# Fitting a minibinder to a mixed surface on a Brevundimonas protein

How does a small protein hold on to a surface that is partly greasy and partly polar? At this site, hydrophobic side chains lie among charged groups and exposed backbone. Covering the first is favorable, but burying the others costs them their water, and a binder has to supply partners in return.

Our target is a TIGR03067 domain-containing protein from Brevundimonas, possibly just one domain of it: MFASIIASVALALATPPNFQDASRDISAKHEQAPLAGRWTGVMGLGDTEHPINLWFDPDERAGRFQIIGLTSDRNPIQSVTRRGDIVTFTLPSNPVHEFRGTINGARLTGTVRIGGSSNRFSVQRVR

We start from this 64-residue minibinder: MKLELLLDVPVSLEINGKEINNPPLRDKKGNLYLAYMEKDPDSPGKFKIVQVKIPKEKYPEELR

Computed backbone of the complex, before any changes:
């Protein structure tokens, strides 16, 4: 008859859901898709579409950009701000190019505002 | 104005003492343009986008 009591205590002590829940909680708190690294894709500019490359620094507060057909080299991004999965970054241009996107795993997609115009951008992580 | 970016056929122009080498943009009539960024004298620390027409003698042979 002690098997019931021992099994109950063992189940209570070995409650895997508590350890999994704590593991999930830790993972959820730190399971943010990384922004750092290289991303490649396209941005709209009026009726044209330009390939773009983005490099975000490891601290995710700075980076560089290249817009194929507009820049010859990598240029510094003016600012990078992140709130959860929403990333905002700007280019030092007049008018300012303001990118606002949502990061989802290996994809970062959203809008780019240039003056009064709004266009789409979509980039994917490169290893 | 609708422009097509021609990635495989870069064009070089010297503009204000600098060499700009970019893929050209093509309009519906086949005219080619080069776009680039330059410092904006009216906004320190910022740049502006400039677009110039490519002279026909500078066209790549693939596009003549």
């Amino acid at each position: 008859m002690f098997a019931s009591i021992i099994a109950s205590v063992a189940l209570a002590l070995a409650t895997p859901p508590n350890f999994q829940d704590a593991s999930r909680d830790i993972s959820a708190k730190h399971e943010q898709a990384p922004l750092a690294g290289r991303w490649t894709g396209v941005m709209g500019l009026g009726d044209t579409e330009h390939p773009i490359n983005l490099w975000f620094d490891p601290d995710e507060r700075a980076g560089r950009f290249q817009i194929i057909g507009l820049t010859s080299d990598r240029n510094p991004i003016q600012s990078v701000t992140r709130r959860g999965d929403i990333v905002t970054f700007t280019l030092p241009s007049n008018p300012v190019h303001e990118f606002r996107g949502t990061i989802n795993g290996a994809r970062l997609t959203g809008t780019v505002r240039i003056g009064g115009s709004s266009n789409r951008f979509s980039v994917q992580r490169v290893r | 104005m609708k422009l097509e970016l021609l990635l495989d056929v870069p064009v070089s122009l010297e503009i204000n003492g600098k060499e700009i080498n970019n893929p050209p943009l093509r309009d519906k009539k086949g005219n080619l343009y080069l776009a680039y960024m330059e410092k904006d004298p009216d906004s320190p620390g910022k740049f502006k986008i400039v677009q110039v027409k490519i002279p026909k003698e500078k066209y790549p042979e693939e596009l003549r």

Every structure and outcome here is computed, and nothing we say about binding has been measured. Each round alters the best design so far, which we call the parent.

## Round 1: Asn22Asp + Asp40Arg

The binder's Asn22, in strand 2, rests against target Gly69, while its loop residue Asp40 hydrogen-bonds to target Asn94. Changing both brings a predicted loss, and we keep the parent. The variant cannot be placed reliably on the target, so we have no new contacts to read. Adding one charge and reversing another could each be responsible.

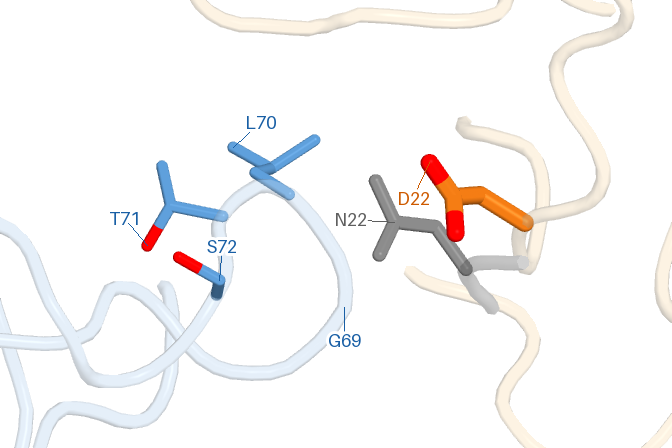
Asn22Asp near target Gly69, Leu70 and Thr71, with the old side chain gray, the new one orange and target residues blue. Throughout, dashed lines are the polar contacts of just the one model drawn; the text goes by what most predictions agree on, which may be fewer bonds.

## Round 2: Lys2Leu + Phe47Ser

Binder Lys2 lies against the target's Asp47. Binder Phe47, in strand 5, touches target Pro92 and makes backbone hydrogen bonds with Pro92 and Asn94. The result is a predicted loss, with no dependable binding geometry. Serine can offer the same backbone but little of the ring's nonpolar surface, which may matter, though Lys2Leu could also contribute.

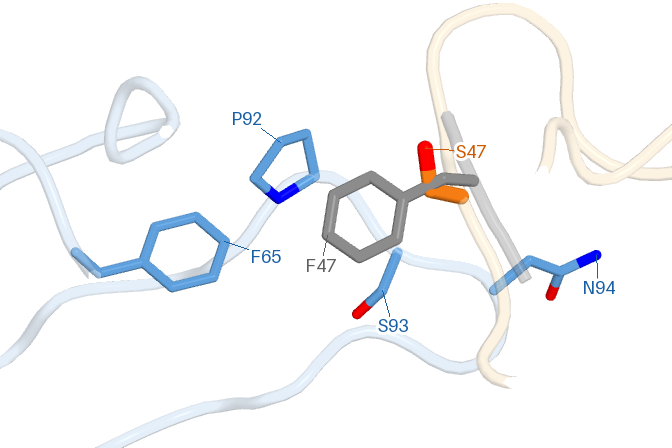
Phe47Ser, overlaid on the parent's pose, near target Phe65, Pro92 and Asn94.

## Round 3: Met37Phe + Phe47Leu

Met37, in binder strand 4, touches target Thr71 and pairs its backbone with Leu70, while Phe47 sits at target Pro92. The prediction is essentially unchanged, so the parent stays. Phe37 contacts target Ile67, Leu70, Thr71 and Ser93. Leu47 gives up the packing against Pro92, and both positions keep their backbone bonds. Perhaps the added packing offsets what is lost.

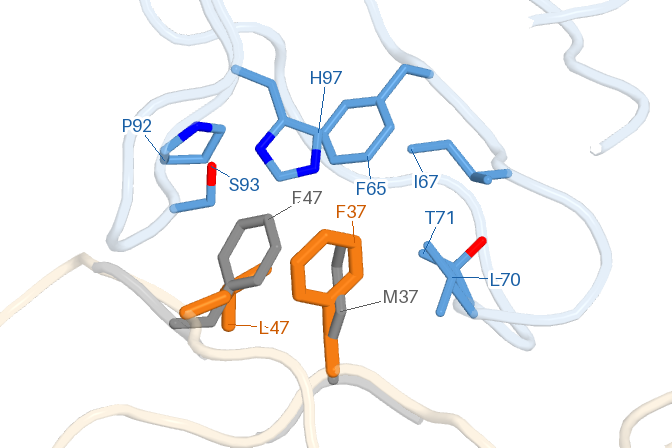
Met37Phe + Phe47Leu among target Phe65, Ile67, Leu70, Thr71 and Pro92.

## Round 4: Ala35Met

Ala35, also in binder strand 4, only grazes target Gly69 and Leu70. Methionine gives a large predicted gain, and this becomes the parent. The longer side chain reaches target Leu45 and Leu70, plausibly covering hydrophobic surface that a methyl group leaves open.

The rest of the interface adjusts too. Binder Asn22 now hydrogen-bonds to the backbone of target Gly69, and Phe47 reaches target Leu91. Met37 trades its backbone bond with Leu70 for packing, and binder Ser43 loses its bond to target Asn94.

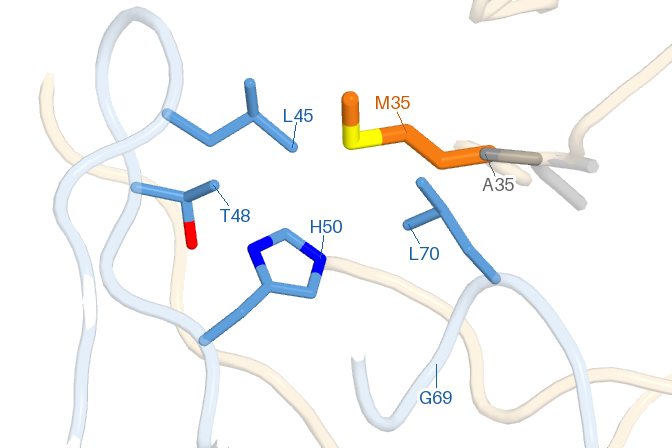
Ala35Met beside target Leu45, His50, Gly69 and Leu70.

## Round 5: Leu5Tyr + Tyr36Met

Leu5, in a binder loop, leans on target His50, and Tyr36, in strand 4, brushes target Leu70. We get a large predicted loss and no trustworthy placement. Tyrosine may be too bulky beside His50, or the binder's fold may need the ring at 36. This pair cannot tell us which.

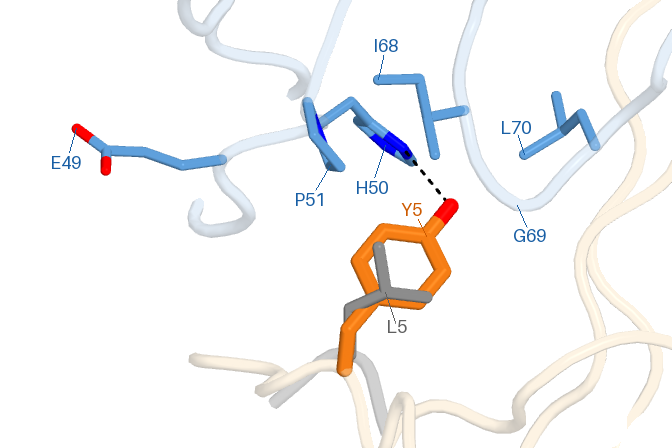
Leu5Tyr near target His50, Pro51 and Ile68.

## Round 6: Lys46Asn + Phe47Tyr

Binder Lys46 lies along target Pro92 and Ser93. Next to it, Phe47 now nestles among target Phe65, Leu91, Pro92 and Ser93. Here the prediction is a loss. Both new side chains pack only against Pro92, although Tyr47 keeps the backbone bonds, and binder Met35 lets go of target Leu45. Tyrosine's hydroxyl may suit this nonpolar patch poorly, and asparagine has less hydrocarbon to offer than lysine.

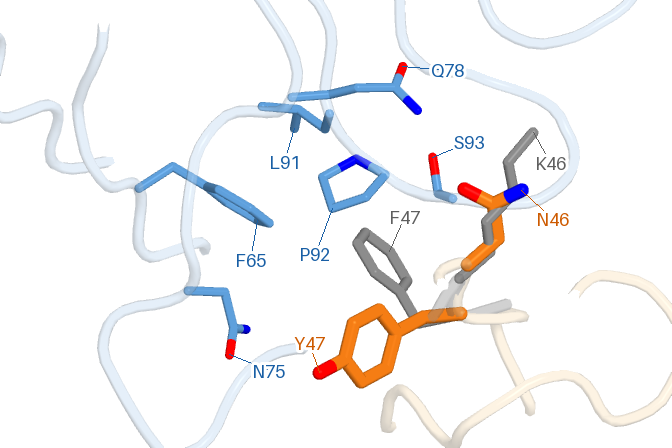
Lys46Asn + Phe47Tyr near target Phe65, Leu91, Pro92 and Ser93.

## Round 7: Lys2Phe + Leu7Val

In this parent, binder Lys2 only skims target Asp47, and Leu7 does the same at target Ile68. A large predicted loss follows. Both replacements remain marginal, so their own contacts do not explain it. Farther away, binder Met35 loses target Leu45, Phe47 loses Phe65, and Asn22 loses its bond to Gly69, which suggests a shift of the whole binder.

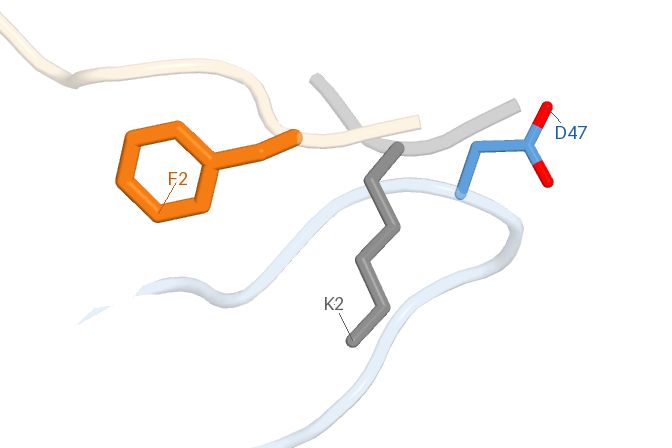
Lys2Phe beside target Asp47.

## Round 8: Lys2Ser + Met35Arg

Binder Lys2 is at the fringe of target Asp47, and Met35 lies against target Leu45 and Leu70. This pair earns a predicted gain and is carried forward. Ser2 remains peripheral. Arg35 keeps the contact with Leu70, forms a salt bridge with Asp47, and hydrogen-bonds to target His50 and the backbone of Leu45.

Notice how arginine matches this spot, with a hydrocarbon stem for the leucine and a charged tip for the polar groups beyond. That is the likely source of the gain, though we cannot separate it from Lys2Ser.

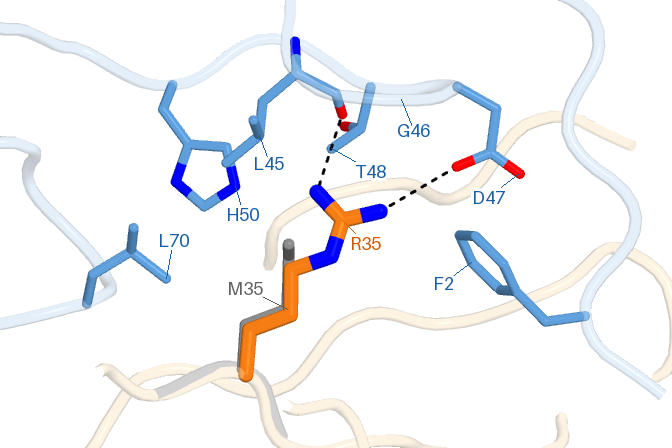
Met35Arg among target Leu45, Asp47, His50 and Leu70.

## Round 9: Gln51Leu

Gln51, in binder strand 5, has no lasting contact with the target. Replacing it produces a large predicted loss, and the round 8 design remains the parent. Leucine makes no lasting contact either, but binder Leu3 loses its hold on target Asp47, and Asn22 loses its bond to Gly69. The effect seems indirect, perhaps through the binder's shape, and local contacts do not account for it.

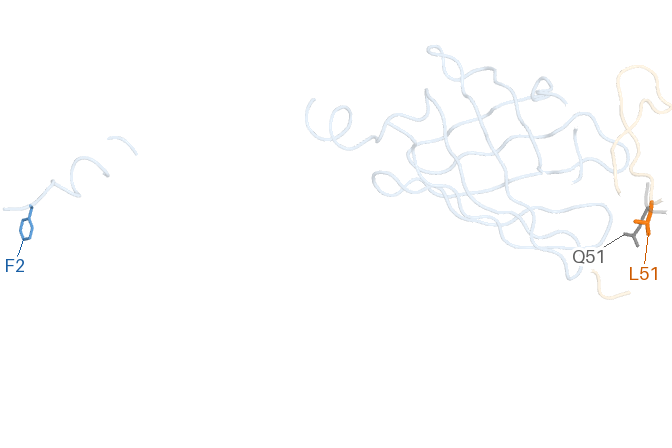
Gln51Leu with target Phe2.

## Round 10: Leu3Glu + Lys46Pro

Binder Leu3 rests on target Asp47, and its backbone hydrogen-bonds to Asp47 and Thr48. Lys46 lies on target Pro92 and Ser93. The predicted loss is large, leaving no credible complex. Glutamate would put a negative charge beside an aspartate, and proline could distort the backbone just before the bonds that Phe47 makes. Either might be enough.

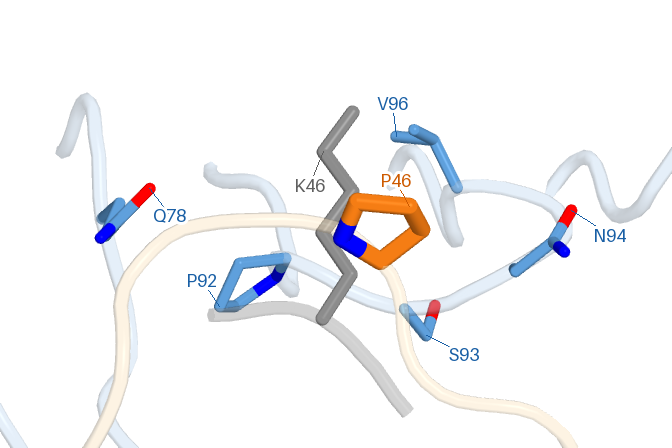
Lys46Pro near target Pro92, Ser93 and Asn94.

## Round 11: Leu25Ile + Phe47Tyr

Leu25, in binder strand 3, presses against target Thr48, while Phe47 occupies the patch around target Phe65 and Leu91. The pair comes out as a predicted loss. Ile25 only grazes target Thr48 and His50, and binder Asn22 loses its bonds to the target backbone. As in round 6, Tyr47 keeps its backbone bonds but packs against Pro92 alone. That repetition makes tyrosine suspect, although it never appears by itself.

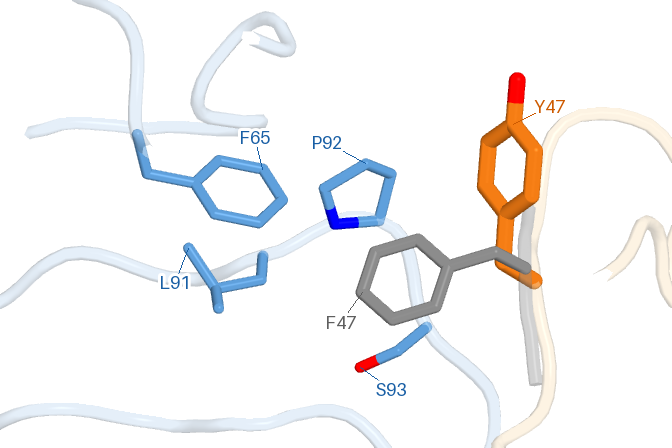
Phe47Tyr near target Phe65, Leu91, Pro92 and Ser93.

## Round 12: Leu25Thr + Phe47Val

We return to binder Leu25, on target Thr48, and Phe47, which spans target Phe65 to Pro92. This time we see a large predicted loss, and the binder finds no convincing position. Both replacements are shorter and branch close to the backbone, so they probably fall short of the surfaces their predecessors covered.

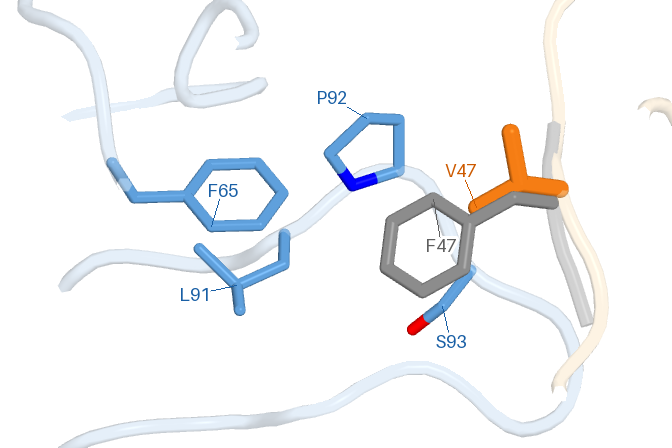
Phe47Val near target Phe65, Leu91 and Pro92.

## Round 13: Glu4Gln + Gln51Phe

Binder Glu4 has only a glancing contact with target Thr48, and Gln51 has no steady partner on the target. The outcome is a large predicted loss, without a reliable arrangement of the chains. Such sparse contacts offer no explanation, though round 9 suggests that position 51 may be involved.

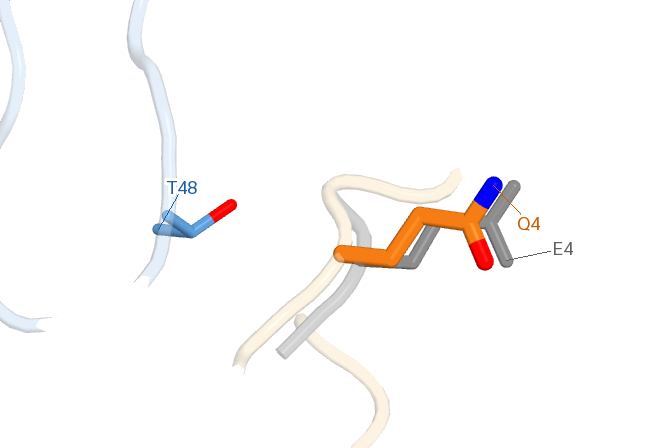
Glu4Gln, overlaid on the parent's pose, beside target Thr48.

## Round 14: Arg35Ala + Phe47Ile

Binder Arg35 ties together target Leu45, Asp47, His50 and Leu70, and Phe47 covers the patch around target Pro92. Changing them gives a large predicted loss, and the binder's placement becomes uncertain. Alanine cannot reach arginine's polar partners, and isoleucine lacks the broad ring, so two anchors are probably weakened at once.

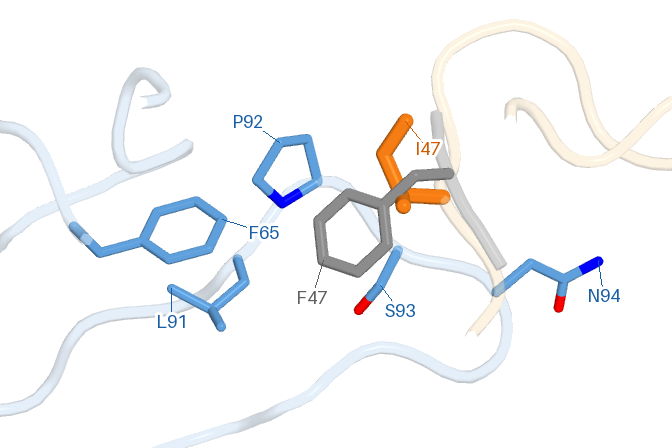
Phe47Ile, overlaid on the parent's pose, near target Phe65, Leu91 and Pro92.

## Round 15: Asn22Leu + Gln51Gly

Binder Asn22 hydrogen-bonds to the backbone of target Gly69 and Leu70, while Gln51 stays clear of the target. A large loss is predicted. Leu22 touches both target residues, but its side chain cannot hydrogen-bond. Binder Arg35 also loses its salt bridge, and Phe47 loses target Phe65. Gly51 makes no steady contact and may loosen its strand, so the blame could be shared.

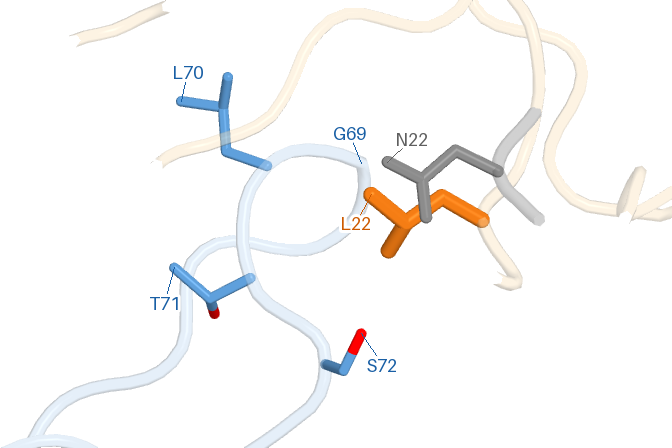
Asn22Leu beside target Gly69, Leu70 and Thr71.

## Round 16: Asp40Leu + Lys46Met

Binder Asp40 hydrogen-bonds to target Asn94, and Lys46 runs along target Pro92 and Ser93. Together the changes yield a predicted gain, giving us a new parent. Leu40 merely brushes Asn94, while Met46 keeps both of lysine's contacts. Binder Met37 now reaches target Phe65, and Ile49 reaches target His97. Shedding these charges may let this end settle closer at less cost in displaced water, but neither change can claim the credit alone.

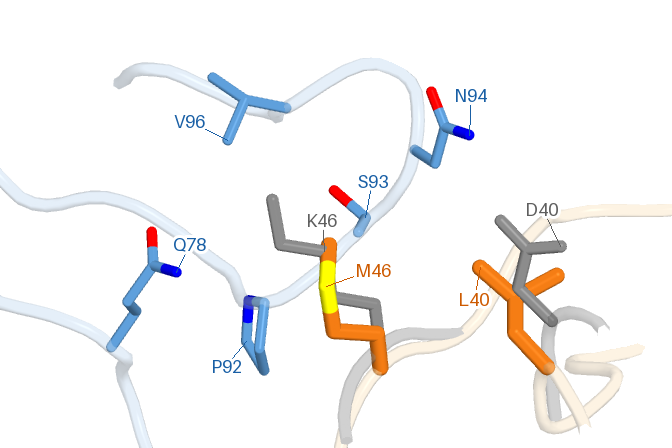
Asp40Leu + Lys46Met near target Pro92, Ser93 and Asn94.

## Round 17: Arg35Phe + Leu40Ile

Binder Arg35 holds its polar network around target Asp47 and rests on Leu70, while Leu40 is at the edge of target Asn94. The variant suffers a large predicted loss and has no well-defined position on the target. Phenylalanine can replace neither the salt bridge nor the hydrogen bonds, and its rigid ring may fit where flexible methionine and arginine did only with strain. Leu40Ile may contribute as well.

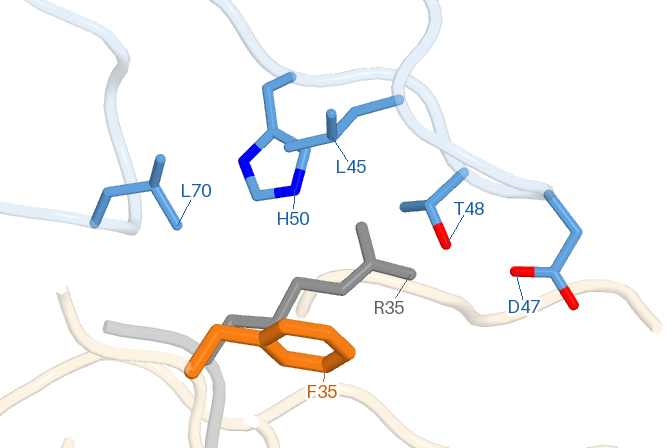
Arg35Phe, overlaid on the parent's pose, near target Leu45, Asp47, His50 and Leu70.

## What this target asks of a binder

The best design overall comes from round 16: MSLELLLDVPVSLEINGKEINNPPLRDKKGNLYLRYMEKLPDSPGMFKIVQVKIPKEKYPEELR

It carries Lys2Ser + Ala35Arg + Asp40Leu + Lys46Met, for a large predicted gain over the start and a confidently modelled interface.

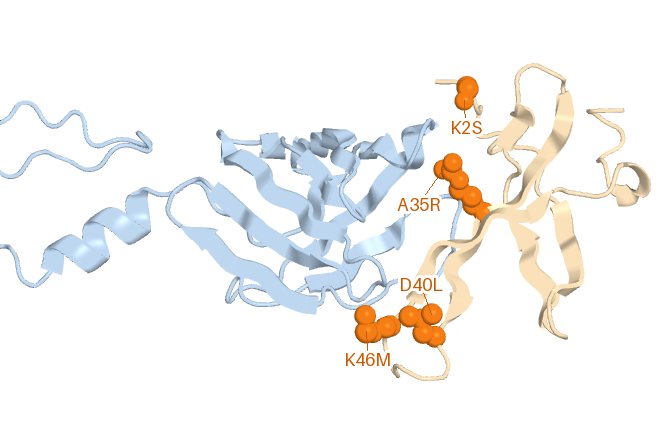
The final complex, with the target pale blue, the binder pale orange and side chains that differ from the start as orange spheres.

The predictions favor two main anchors. Binder position 35 needs a long, flexible side chain that reaches target Leu70, preferably arginine, which also engages Asp47, His50 and the Leu45 backbone. Position 47 favors phenylalanine against target Phe65, Leu91 and Pro92, with its backbone bonded to Pro92 and Asn94. Leucine is tolerated there in an early design, alongside Met37Phe.

Around these, the favored binder keeps Asn22 for the backbone of target Gly69 and Leu70, and the backbone of Ser2 and Leu3 for target Asp47 and Thr48. Nonpolar side chains complete the surface, with Leu5 on target His50, Leu25 on Thr48, Met37 on Phe65, Met46 on Pro92, and Ile49 on Leu45, Leu70 and His97.

The predictions argue against alanine or phenylalanine at 35, small, beta-branched or hydroxyl-bearing residues at 47, an acid at 3 or 22, and proline at 46, though most of that evidence comes from paired changes. They also favor leaving Gln51 alone, since every variant that replaces it fares much worse even though it makes no steady contact with the target.